The target was Protein YciF from Verrucomicrobiota, or possibly one domain of it. Its site was a helical surface with a cluster of lysines, a run of glutamates and a few nonpolar side chains. The binder was an antibody Fv.

Target sequence: MKLDTLQKLYTEELRDLYNAENQLLKALPKMAKAASSEELKNAFEKHLEQTKGHVERLEQVFEELGETRRVRHAVL

Starting design: VH: EVQLQESGPGLVKPGGSLSLSCAASGFTFSDFYMSWVRQTPERGLEWVAYIKPDGTVTYAPSTVKGRFTVSRDNAKNTLYLQMNSLTSEDTAVYYCAASDKYGVLANSYWGQGTLVTVSS VL: DIQMTQSPASLSASVGDRVTITCRASENSGSYRAWYQQKPGKSPKLLVYNDDDLEEGVPSRFSGSGSGTDFSLTISSLQPEDFATYYCQHATVRGQTFGSGTKLEIK

Backbone model:
């Protein structure tokens, strides 16, 4: 399997995860605002902050994959 | 009541430096992402940088990188922008803005804006 | 860098009309999309964030939607106070990009 083909498969898995995390970014604020208890609201807000972190790391990974393409081709 | 107030307007010659500050009140400053955004008629709204509660900064690409420094003092509820090596391209109205916890980098609060003029 | 295409650049409409303003981002980065209203001499005001979440205090006639690289702002029944310029925003960890603006004039 060529390195480019493996990278494409890995990138598609990361895009699937990215889509799922973005769905959570949309849902968690709504859940926090609708929460009936302060404890539950705080849990959703904590999860929202974690989800923001996950998305931020995924976006950084996508950027790094674009920036490291030449280095990858040098390693065979 | 939420308030963001940028320091007063600045006039500086090309190559010069200018420091801006933004005083915040009415919200828990230490929980918010803060941003600098500038505006001109020709280019519209242009993001400059944002800074996380922990002080980590992300700058707009090459147009401001290395020339501008953003910091915050959470104890004083103040955001700072240091601008060096200014050119006429940096002439704009500068806004400070705050992103609340529910919107991802959506700016819920904005200052009044302050005019920075870089003229020869 | 993310490129933003906002359309139309200007729009004239009557009180009571339904208007839609659109933006297209060069990359799909999810629901980090917002809409701002700016009146002359004022700072921008957030209307919609995360594609379709209404900011507190914003009238329910404003709504947003987004799919893929496209997202839009709709005003269901235009009011006289809605005369303004509207900007879209797309944000990522790499930064924020604003659309070029749509000037909305009320007939």
């Amino acid at each position: 399997m060529k390195l480019d083909t493996l990278q494409k498969l890995y990138t598609e898995e990361l895009r699937d995860l990215y889509n799922a995390e973005n769905q959570l970014l949309k849902a968690l604020p709504k859940m926090a605002k609708a929460a009936s208890s302060e404890e539950l609201k705080n849990a959703f807000e904590k999860h929202l902050e974690q989800t923001k972190g996950h998305v931020e790391r995924l976006e950084q990974v996508f950027e790094e994959l674009g920036e490291t393409r030449r280095v990858r081709h040098a390693v065979l | 009541e939420v308030q963001l107030q940028e320091s007063g307007p600045g006039l500086v010659k090309p190559g010069g430096s200018l420091s801006l500050s933004c005083a915040a009140s009415g919200f828990t400053f230490s929980d918010f992402y803060m941003s600098w955004v500038r505006q001109t008629p020709e280019r519209g709204l242009e993001w400059v940088a944002y800074i996380k509660p922990d002080g980590t900064v992300t700058y707009a690409p090459s147009t401001v990188k290395g020339r501008f420094t953003v910091s915050r003092d959470n104890a004083k509820n103040t955001l700072y922008l240091q601008m060096n090596s200014l050119t006429s391209e940096d002439t704009a109205v500068y806004y400070c803005a705050a992103s609340d916890k529910y919107g991802v980098l959506a700016n819920s609060y904005w200052g009044q804006g302050t005019l920075v003029t870089v003229s020869s | 860098d993310i490129q933003m295409t906002q359309s139309p650049a200007s729009l004239s409409a009557s009180v009571g009309d339904r208007v839609t303003i659109t933006c297209r981002a060069s990359e799909n980065s999810g629901s980090y999309r917002a809409w701002y209203q700016q009146k002359p001499g004022k700072s921008p005001k957030l209307l919609v964030y995360n594609d379709d979440d209404l900011e507190e205090g914003v009238p329910s006639r404003f709504s947003g939607s987004g799919s893929g690289t496209d997202f839009s702002l709709t005003i269901s029944s235009l009011q006289p106070e809605d005369f303004a310029t509207y900007y879209c925003q797309h944000a990522t960890v790499r930064g924020q990009t604003f659309g070029s603006g749509t000037k909305l004039e009320i007939k």

Residues are numbered sequentially along each chain, not by an antibody convention. All structures and binding effects here, however plausible, were predicted rather than measured.

At the start, the heavy chain reached target E45, E56 and the surface around L25 and P29, while light-chain CDR-L2 faced target K26 and K30. Each candidate was made from and compared with the working design, the best one up to that point.

## Candidate 1: light-chain V93->M

Light-chain V93, in CDR-L3, rested against target E56. Carrying V93->M, the binder was predicted to interact far more strongly with the target, and it became the working design.

Methionine touched target K52 as well as E56 and made a backbone hydrogen bond to E59. Light-chain R94 gained contacts with target E59 and Q60, and heavy-chain Y33 bonded to target E49, although heavy-chain V104 left target K52. The longer, flexible side chain probably seated the loop better.

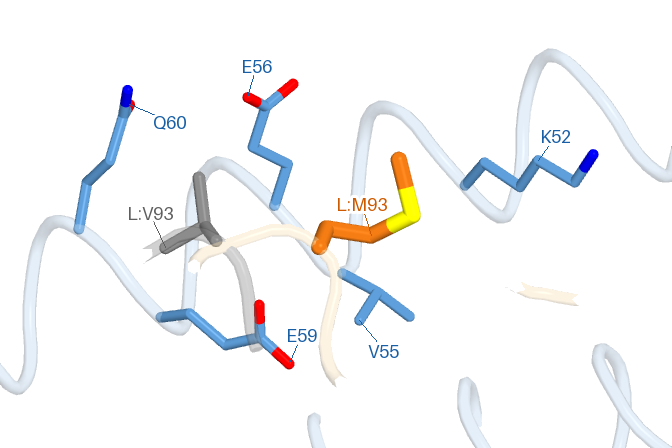
Light-chain V93->M, with the old side chain gray, the new one orange, and target K52, V55, E56, E59 and Q60 blue. Only one of the repeated predictions is pictured each time, with dashes for its possible hydrogen bonds; some don't hold up in repeat predictions, and the text doesn't count them.

## Candidate 2: heavy-chain T58->I + light-chain Y32->F

Heavy-chain T58, in CDR-H2, only grazed target E56, and light-chain Y32, in CDR-L1, lay against target L25. With both swaps made, predicted recognition continued essentially unaltered, and neither was kept.

Isoleucine still only grazed target E56, and phenylalanine stayed on L25. Heavy-chain V104 shifted from target L25 to K52, so the interface apparently gained little overall.

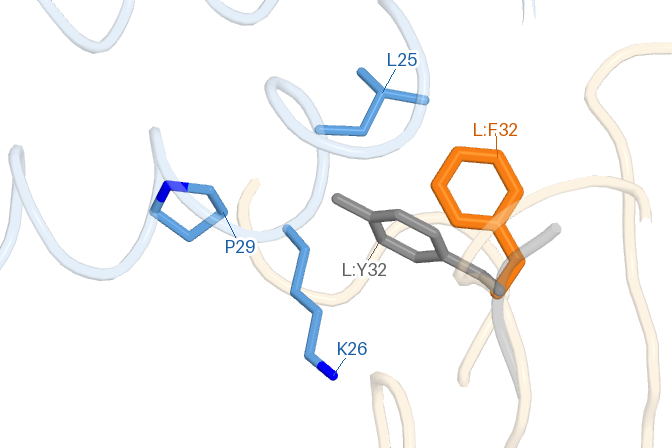
Light-chain Y32->F beside target L25, K26 and P29.

## Candidate 3: heavy-chain P53->K + light-chain Y32->F

Heavy-chain P53, in CDR-H2, had no lasting partner, while light-chain Y32 touched target L25. Once these swaps were made, the modelled interaction was strengthened, and both were carried forward.

The lysine formed a salt bridge with target E49. Phenylalanine spread over target N22, L25 and K26, while heavy-chain V104 lost its contact with L25. Charge pairing, broader ring packing or both could have helped.

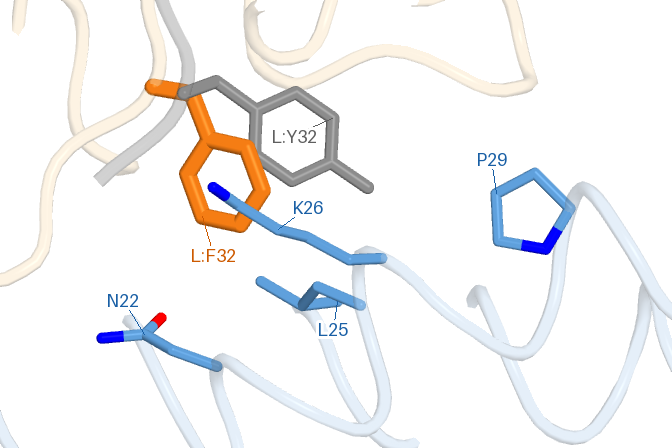
Light-chain Y32->F with target N22, L25, K26 and P29.

## Candidate 4: heavy-chain Y102->A

Heavy-chain Y102, in CDR-H3, covered target P29, A32, K33 and E45 and hydrogen-bonded to E45. Carrying Y102->A, the binder formed a weaker predicted interaction than the working design, so tyrosine stayed.

Alanine merely brushed target P29, and heavy-chain K101 lost its backbone bond to target K52. Despite gains elsewhere, a methyl group seemed unable to replace a broad ring with a polar tip.

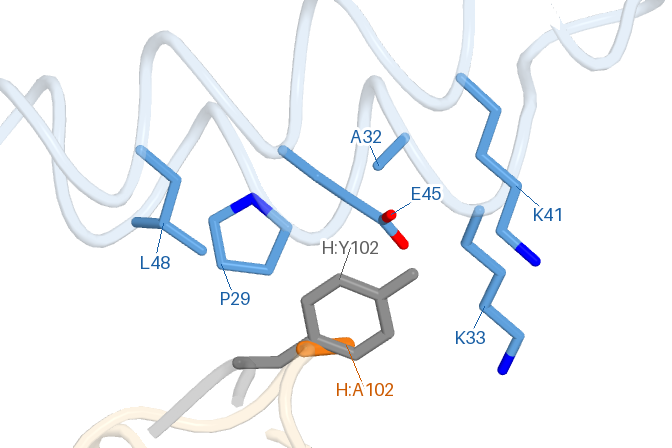
Heavy-chain Y102->A among target P29, A32, K33 and E45.

## Candidate 5: heavy-chain K53->H + T58->N

Heavy-chain K53 paired with target E49, and heavy-chain T58 skimmed target E56. With these swaps, recognition was predicted to deteriorate sharply, and both were dropped.

No reliable bound arrangement emerged, so new contacts could not be read. Histidine is shorter than lysine and mostly neutral, which would be expected to cost the salt bridge, but the asparagine may also have contributed.

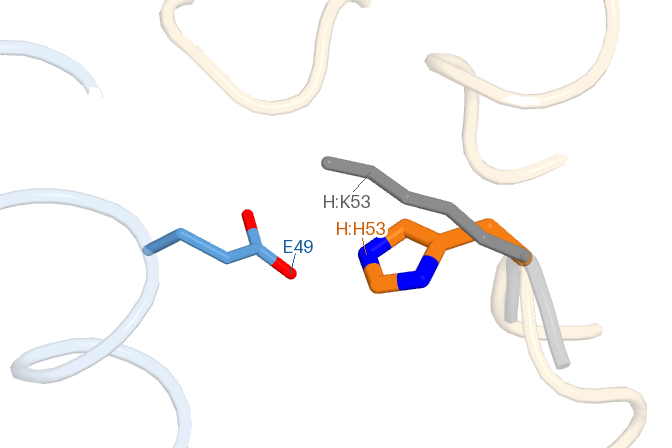
Heavy-chain K53->H near target E49, laid onto the earlier design's pose.

## Candidate 6: light-chain G30->N + G95->R

Light-chain G30, in CDR-L1, made a backbone hydrogen bond to target N22, while light-chain G95, in CDR-L3, had no regular contact. Once both were replaced, the predicted interaction was strengthened, giving a new working design.

Asparagine nestled against target Y18, N19 and N22, with a hydrogen bond to N19 and a backbone bond to Y18. Arginine formed a salt bridge with target E63. Elsewhere, heavy-chain V104 regained target L25, and light-chain D53 regained target K30. The new side chains plausibly reached partners that glycine could not, though their shares were not separated.

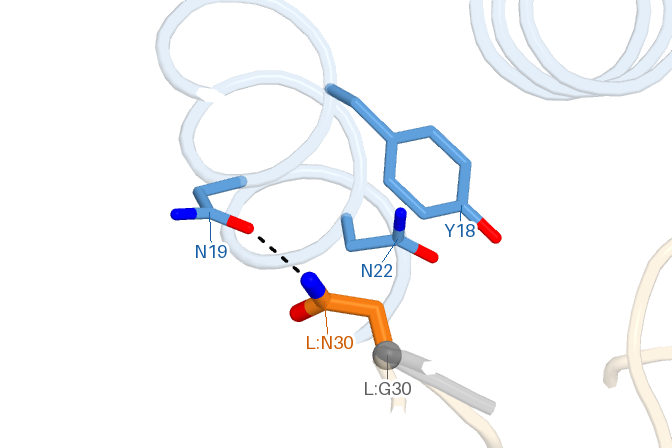
Light-chain G30->N beside target Y18, N19 and N22.

## Candidate 7: heavy-chain K53->Q + light-chain R94->D

Heavy-chain K53 bridged to target E49. Light-chain R94 stretched along target E56, E59, Q60 and E63, forming salt bridges with E56 and E63. Carrying both swaps, the binder had a far weaker computed interaction and was set aside.

It could not be placed on the target with confidence. Removing one positive charge and reversing another probably suited this acidic surface poorly.

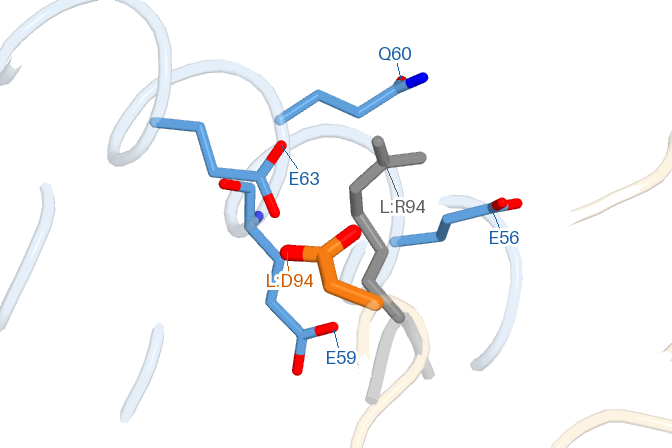
Light-chain R94->D, overlaid on the earlier design's pose, with target E56, E59, Q60 and E63.

## Candidate 8: light-chain D51->L

Light-chain D51, in CDR-L2, formed a salt bridge with target K26. With D51->L, predicted recognition deteriorated greatly, and aspartate was retained.

The bound position became uncertain. Leucine cannot balance a lysine's charge, which offered a likely explanation, although a change in loop shape was also possible.

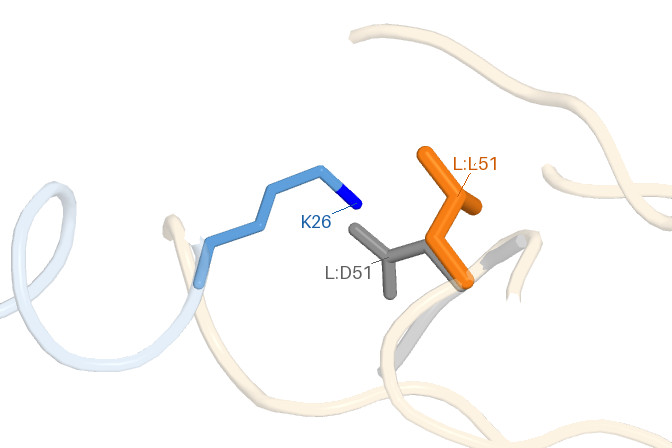
Light-chain D51->L near target K26, laid onto the earlier design's pose.

## Candidate 9: heavy-chain T58->I

Heavy-chain T58 still made only glancing contact with target E56. Once T58->I was made alone, the computed interaction was strengthened, and the swap joined the working design.

Isoleucine and heavy-chain K52 now both pressed against target E56, and light-chain T92 hydrogen-bonded to target E59. Light-chain N30 gave up some contact with target Y18 and N19. Packing against the glutamate's carbon stem probably helped. The same swap had been part of a neutral pair in candidate 2, so its value may have depended on the surrounding sequence.

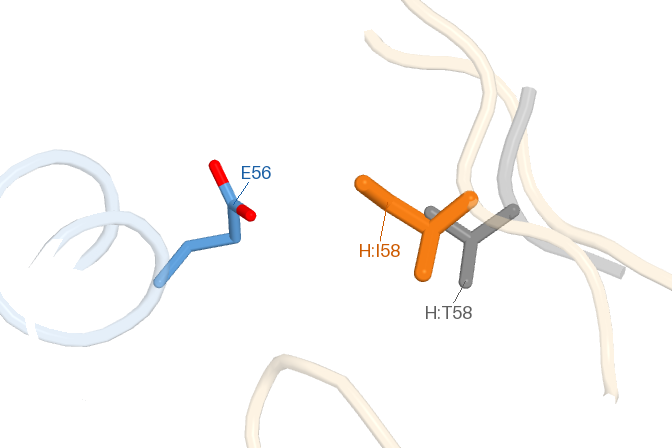
Heavy-chain T58->I beside target E56.

## Candidate 10: light-chain F32->Y + R94->K

Light-chain F32 lay on target L25 and K26, while light-chain R94 bridged target E56 and E63. Carrying these swaps, the binder was predicted to interact far more weakly, and neither was adopted.

Tyrosine added hydrogen bonds to target N22. Lysine kept the bridge to target E56 and bonded to Q60 but lost E63, and light-chain D52 parted from target K30. Arginine's broad charged group may span separate glutamates better, though the tyrosine could not be cleared of blame.

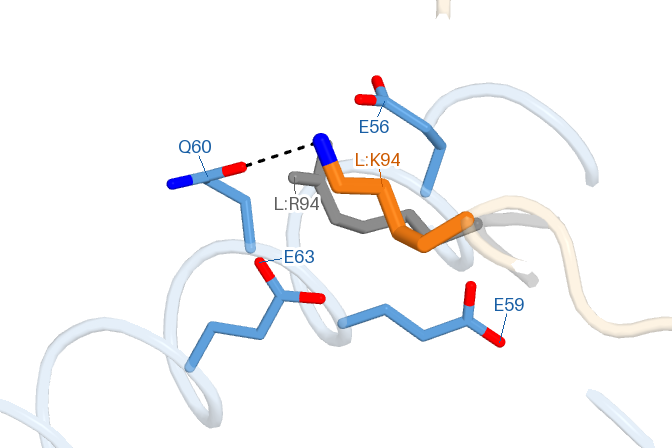
Light-chain R94->K with target E56, E59, Q60 and E63.

## Candidate 11: light-chain M93->L + R95->Y

Light-chain M93 touched target K52, V55 and E56, and light-chain R95 paired with target E63. Once both swaps were made, the modelled interaction was undermined, and the working design stood.

Leucine kept target V55 and E56 but missed K52, and tyrosine found no stable partner. Heavy-chain V104 also left target L25. Shorter reach, lost charge or both probably accounted for the decline.

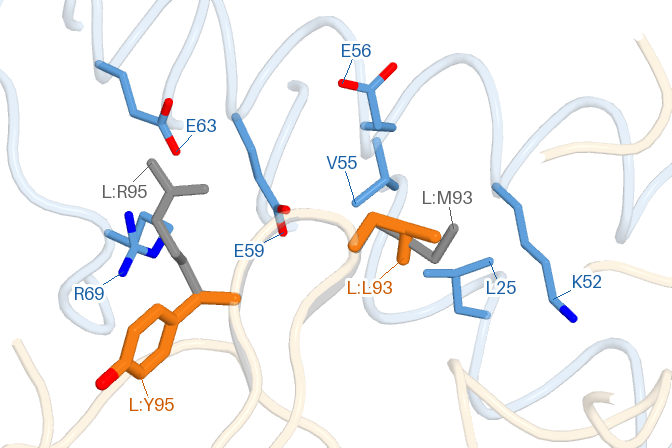
Light-chain M93->L + R95->Y with target K52, V55, E56, E59 and E63.

## Candidate 12: light-chain D52->N

Light-chain D52, in CDR-L2, formed a salt bridge with target K30. With D52->N, recognition was expected to deteriorate severely, so the swap was discarded.

Asparagine held no steady contact, and packing was also lost at target Y18, L25 and E56. Because asparagine is nearly the same size as aspartate, the missing charge was the likely cause.

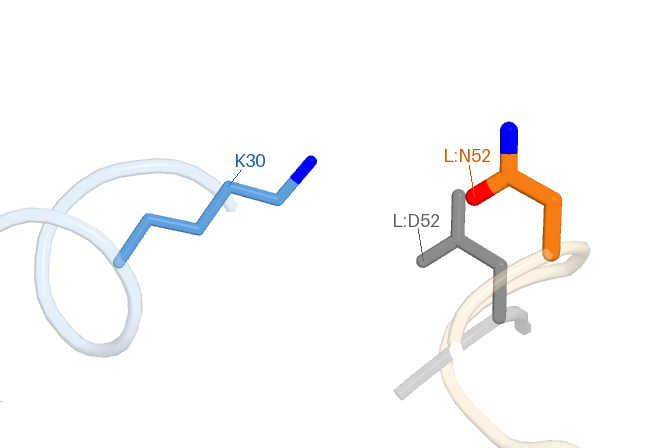
Light-chain D52->N beside target K30.

## Candidate 13: light-chain D53->N

Neighbouring light-chain D53 also paired with target K30. Carrying D53->N, the binder formed a far weaker predicted interaction, and aspartate remained.

No dependable complex was obtained, leaving the contacts unknown. The result suggested that this loop needed its negative charge opposite the target's lysines.

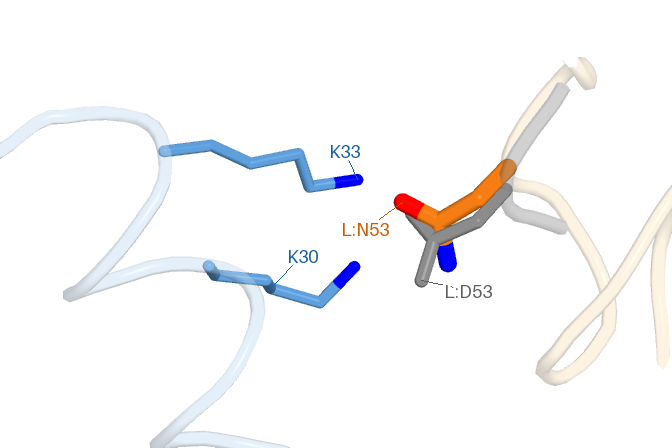
Light-chain D53->N, overlaid on the earlier design's pose, with target K30 and K33.

## Candidate 14: heavy-chain V104->A

Heavy-chain V104, in CDR-H3, sat against target L25. With V104->A, computed recognition deteriorated, and valine was kept.

Alanine made no lasting contact. Heavy-chain K52 lost its packing with target E56, and light-chain Y49 lost its bond to target K33. Valine's own contact had come and gone in earlier candidates, so its bulk may also have supported nearby loops.

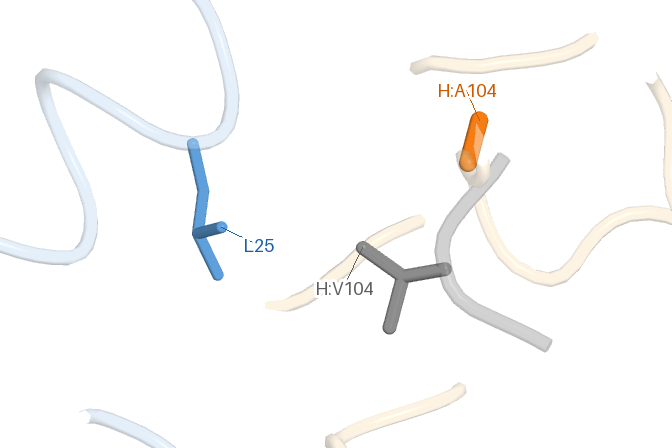
Heavy-chain V104->A beside target L25.

## Candidate 15: heavy-chain Y33->H + K101->Y

Heavy-chain Y33, in CDR-H1, touched and hydrogen-bonded to target E49, and heavy-chain K101, in CDR-H3, bridged to target E45. Once both were swapped, the predicted interaction was badly undermined, and the pair was rejected.

Histidine left target E49 and only brushed K52. The new tyrosine leaned on target E45 and kept the backbone bond to K52, but offered no salt bridge. Heavy-chain K52 and I58 also lost packing with target E56. Poorer pairing with the glutamates was a plausible cause, attributable to neither swap alone.

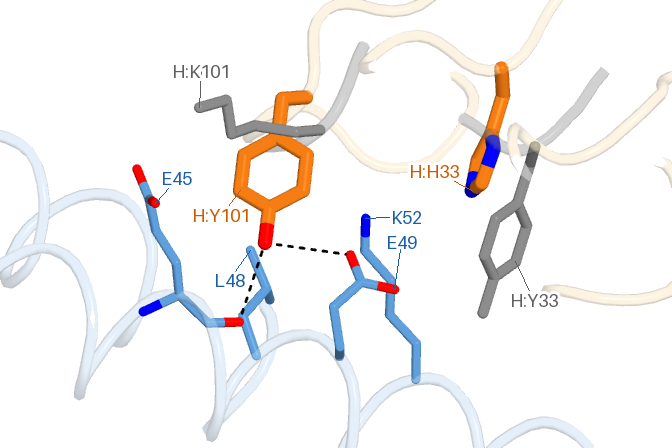
Heavy-chain Y33->H + K101->Y with target E45, L48, E49 and K52.

## Candidate 16: light-chain N30->S + Y49->S

Light-chain N30 touched target Y18 and N22 and bonded to N19. Light-chain Y49, a framework residue, hydrogen-bonded to target K33. Carrying both serines, the binder had a far weaker modelled interaction and was not taken forward.

Light-chain S30 touched only target N22, and light-chain S49 had no consistent partner. Serine can form hydrogen bonds, but it was probably too short at one or both positions.

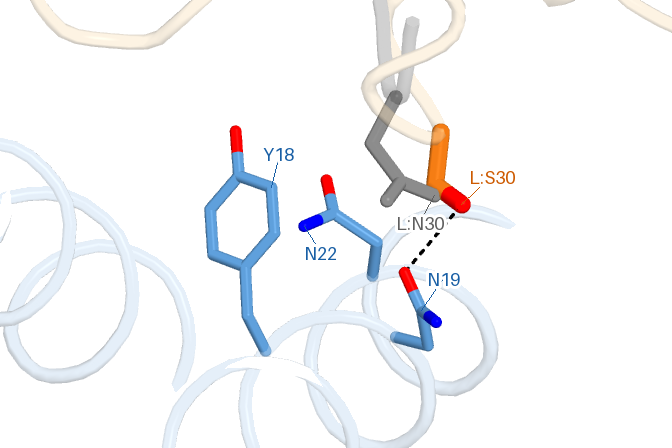
Light-chain N30->S with target Y18, N19 and N22.

## Candidate 17: light-chain D53->E

Light-chain D53 shared target K30 with light-chain D52. With D53->E, predicted recognition continued much as before, and the working design was unchanged.

The longer glutamate bridged to target K33 instead, and light-chain D52 lost its bridge to target K30. Set beside the asparagine swaps, this suggested that negative charge near the lysines mattered more than any particular pairing.

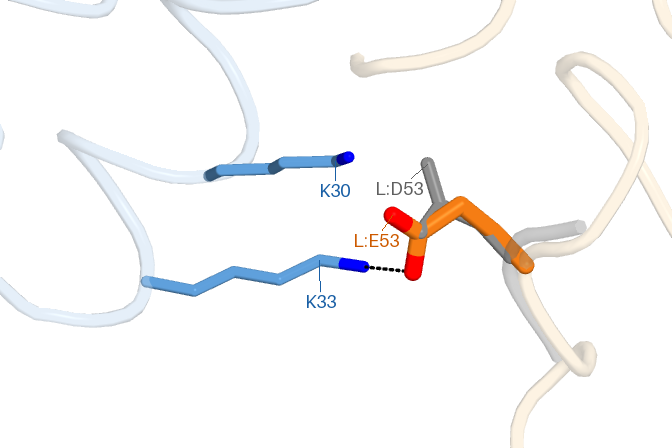
Light-chain D53->E with target K30 and K33.

## Candidate 18: heavy-chain Y33->I + light-chain N30->Q

Heavy-chain Y33 engaged target E49, and light-chain N30 engaged target Y18, N19 and N22. Once these swaps were made, the computed interaction was undermined, and neither was retained.

Glutamine reproduced the asparagine's contacts, whereas isoleucine lost hold of the target. That pointed toward the missing tyrosine, although neither swap was tested alone.

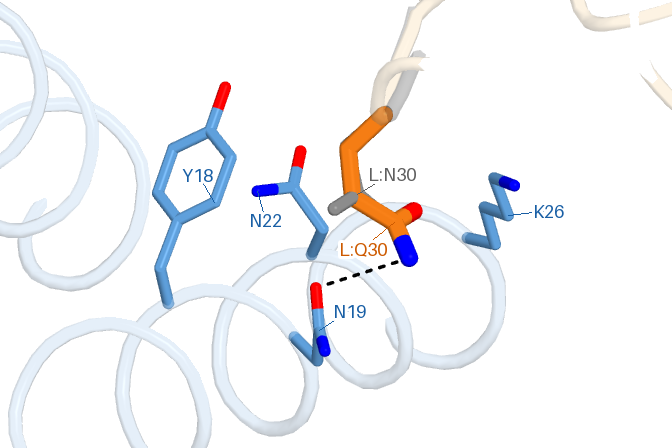
Light-chain N30->Q with target Y18, N19, N22 and K26.

## The final design and what the target wanted

The best design overall was candidate 9, predicted to bind far better than the start, with a confidently modelled interface. It carried heavy-chain P53->K + T58->I and light-chain G30->N + Y32->F + V93->M + G95->R.

Final design: VH: EVQLQESGPGLVKPGGSLSLSCAASGFTFSDFYMSWVRQTPERGLEWVAYIKKDGTVIYAPSTVKGRFTVSRDNAKNTLYLQMNSLTSEDTAVYYCAASDKYGVLANSYWGQGTLVTVSS VL: DIQMTQSPASLSASVGDRVTITCRASENSNSFRAWYQQKPGKSPKLLVYNDDDLEEGVPSRFSGSGSGTDFSLTISSLQPEDFATYYCQHATMRRQTFGSGTKLEIK

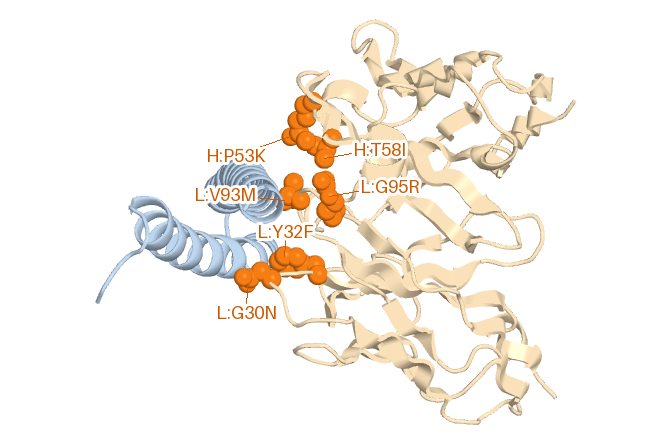
The whole final complex, with the target pale blue, the binder pale orange and the side chains that differ from the start as orange spheres.

The predictions favored opposite charges across each part of the site. Target E45, E49, E56 and E63 were met by heavy-chain K101, K53 and K52 and light-chain R94 and R95. The target's lysine cluster called for acids at light-chain 51 to 53, with glutamate tolerated at 53, even though the bridge from light-chain D51 was not among the final contacts.

They also favored side chains large enough to pack against the helices. Single swaps supported methionine at light-chain 93, and isoleucine at 58, tyrosine at 102 and valine at 104 in the heavy chain. Paired swaps gave less direct support to heavy-chain Y33 and light-chain N30 and Y49 as hydrogen-bond partners, and to the ring of light-chain F32.

By these predictions, the changes to avoid were neutralizing the acidic CDR-L2 loop, removing or reversing positive charge opposite the glutamates, and trimming contact residues to alanine or serine.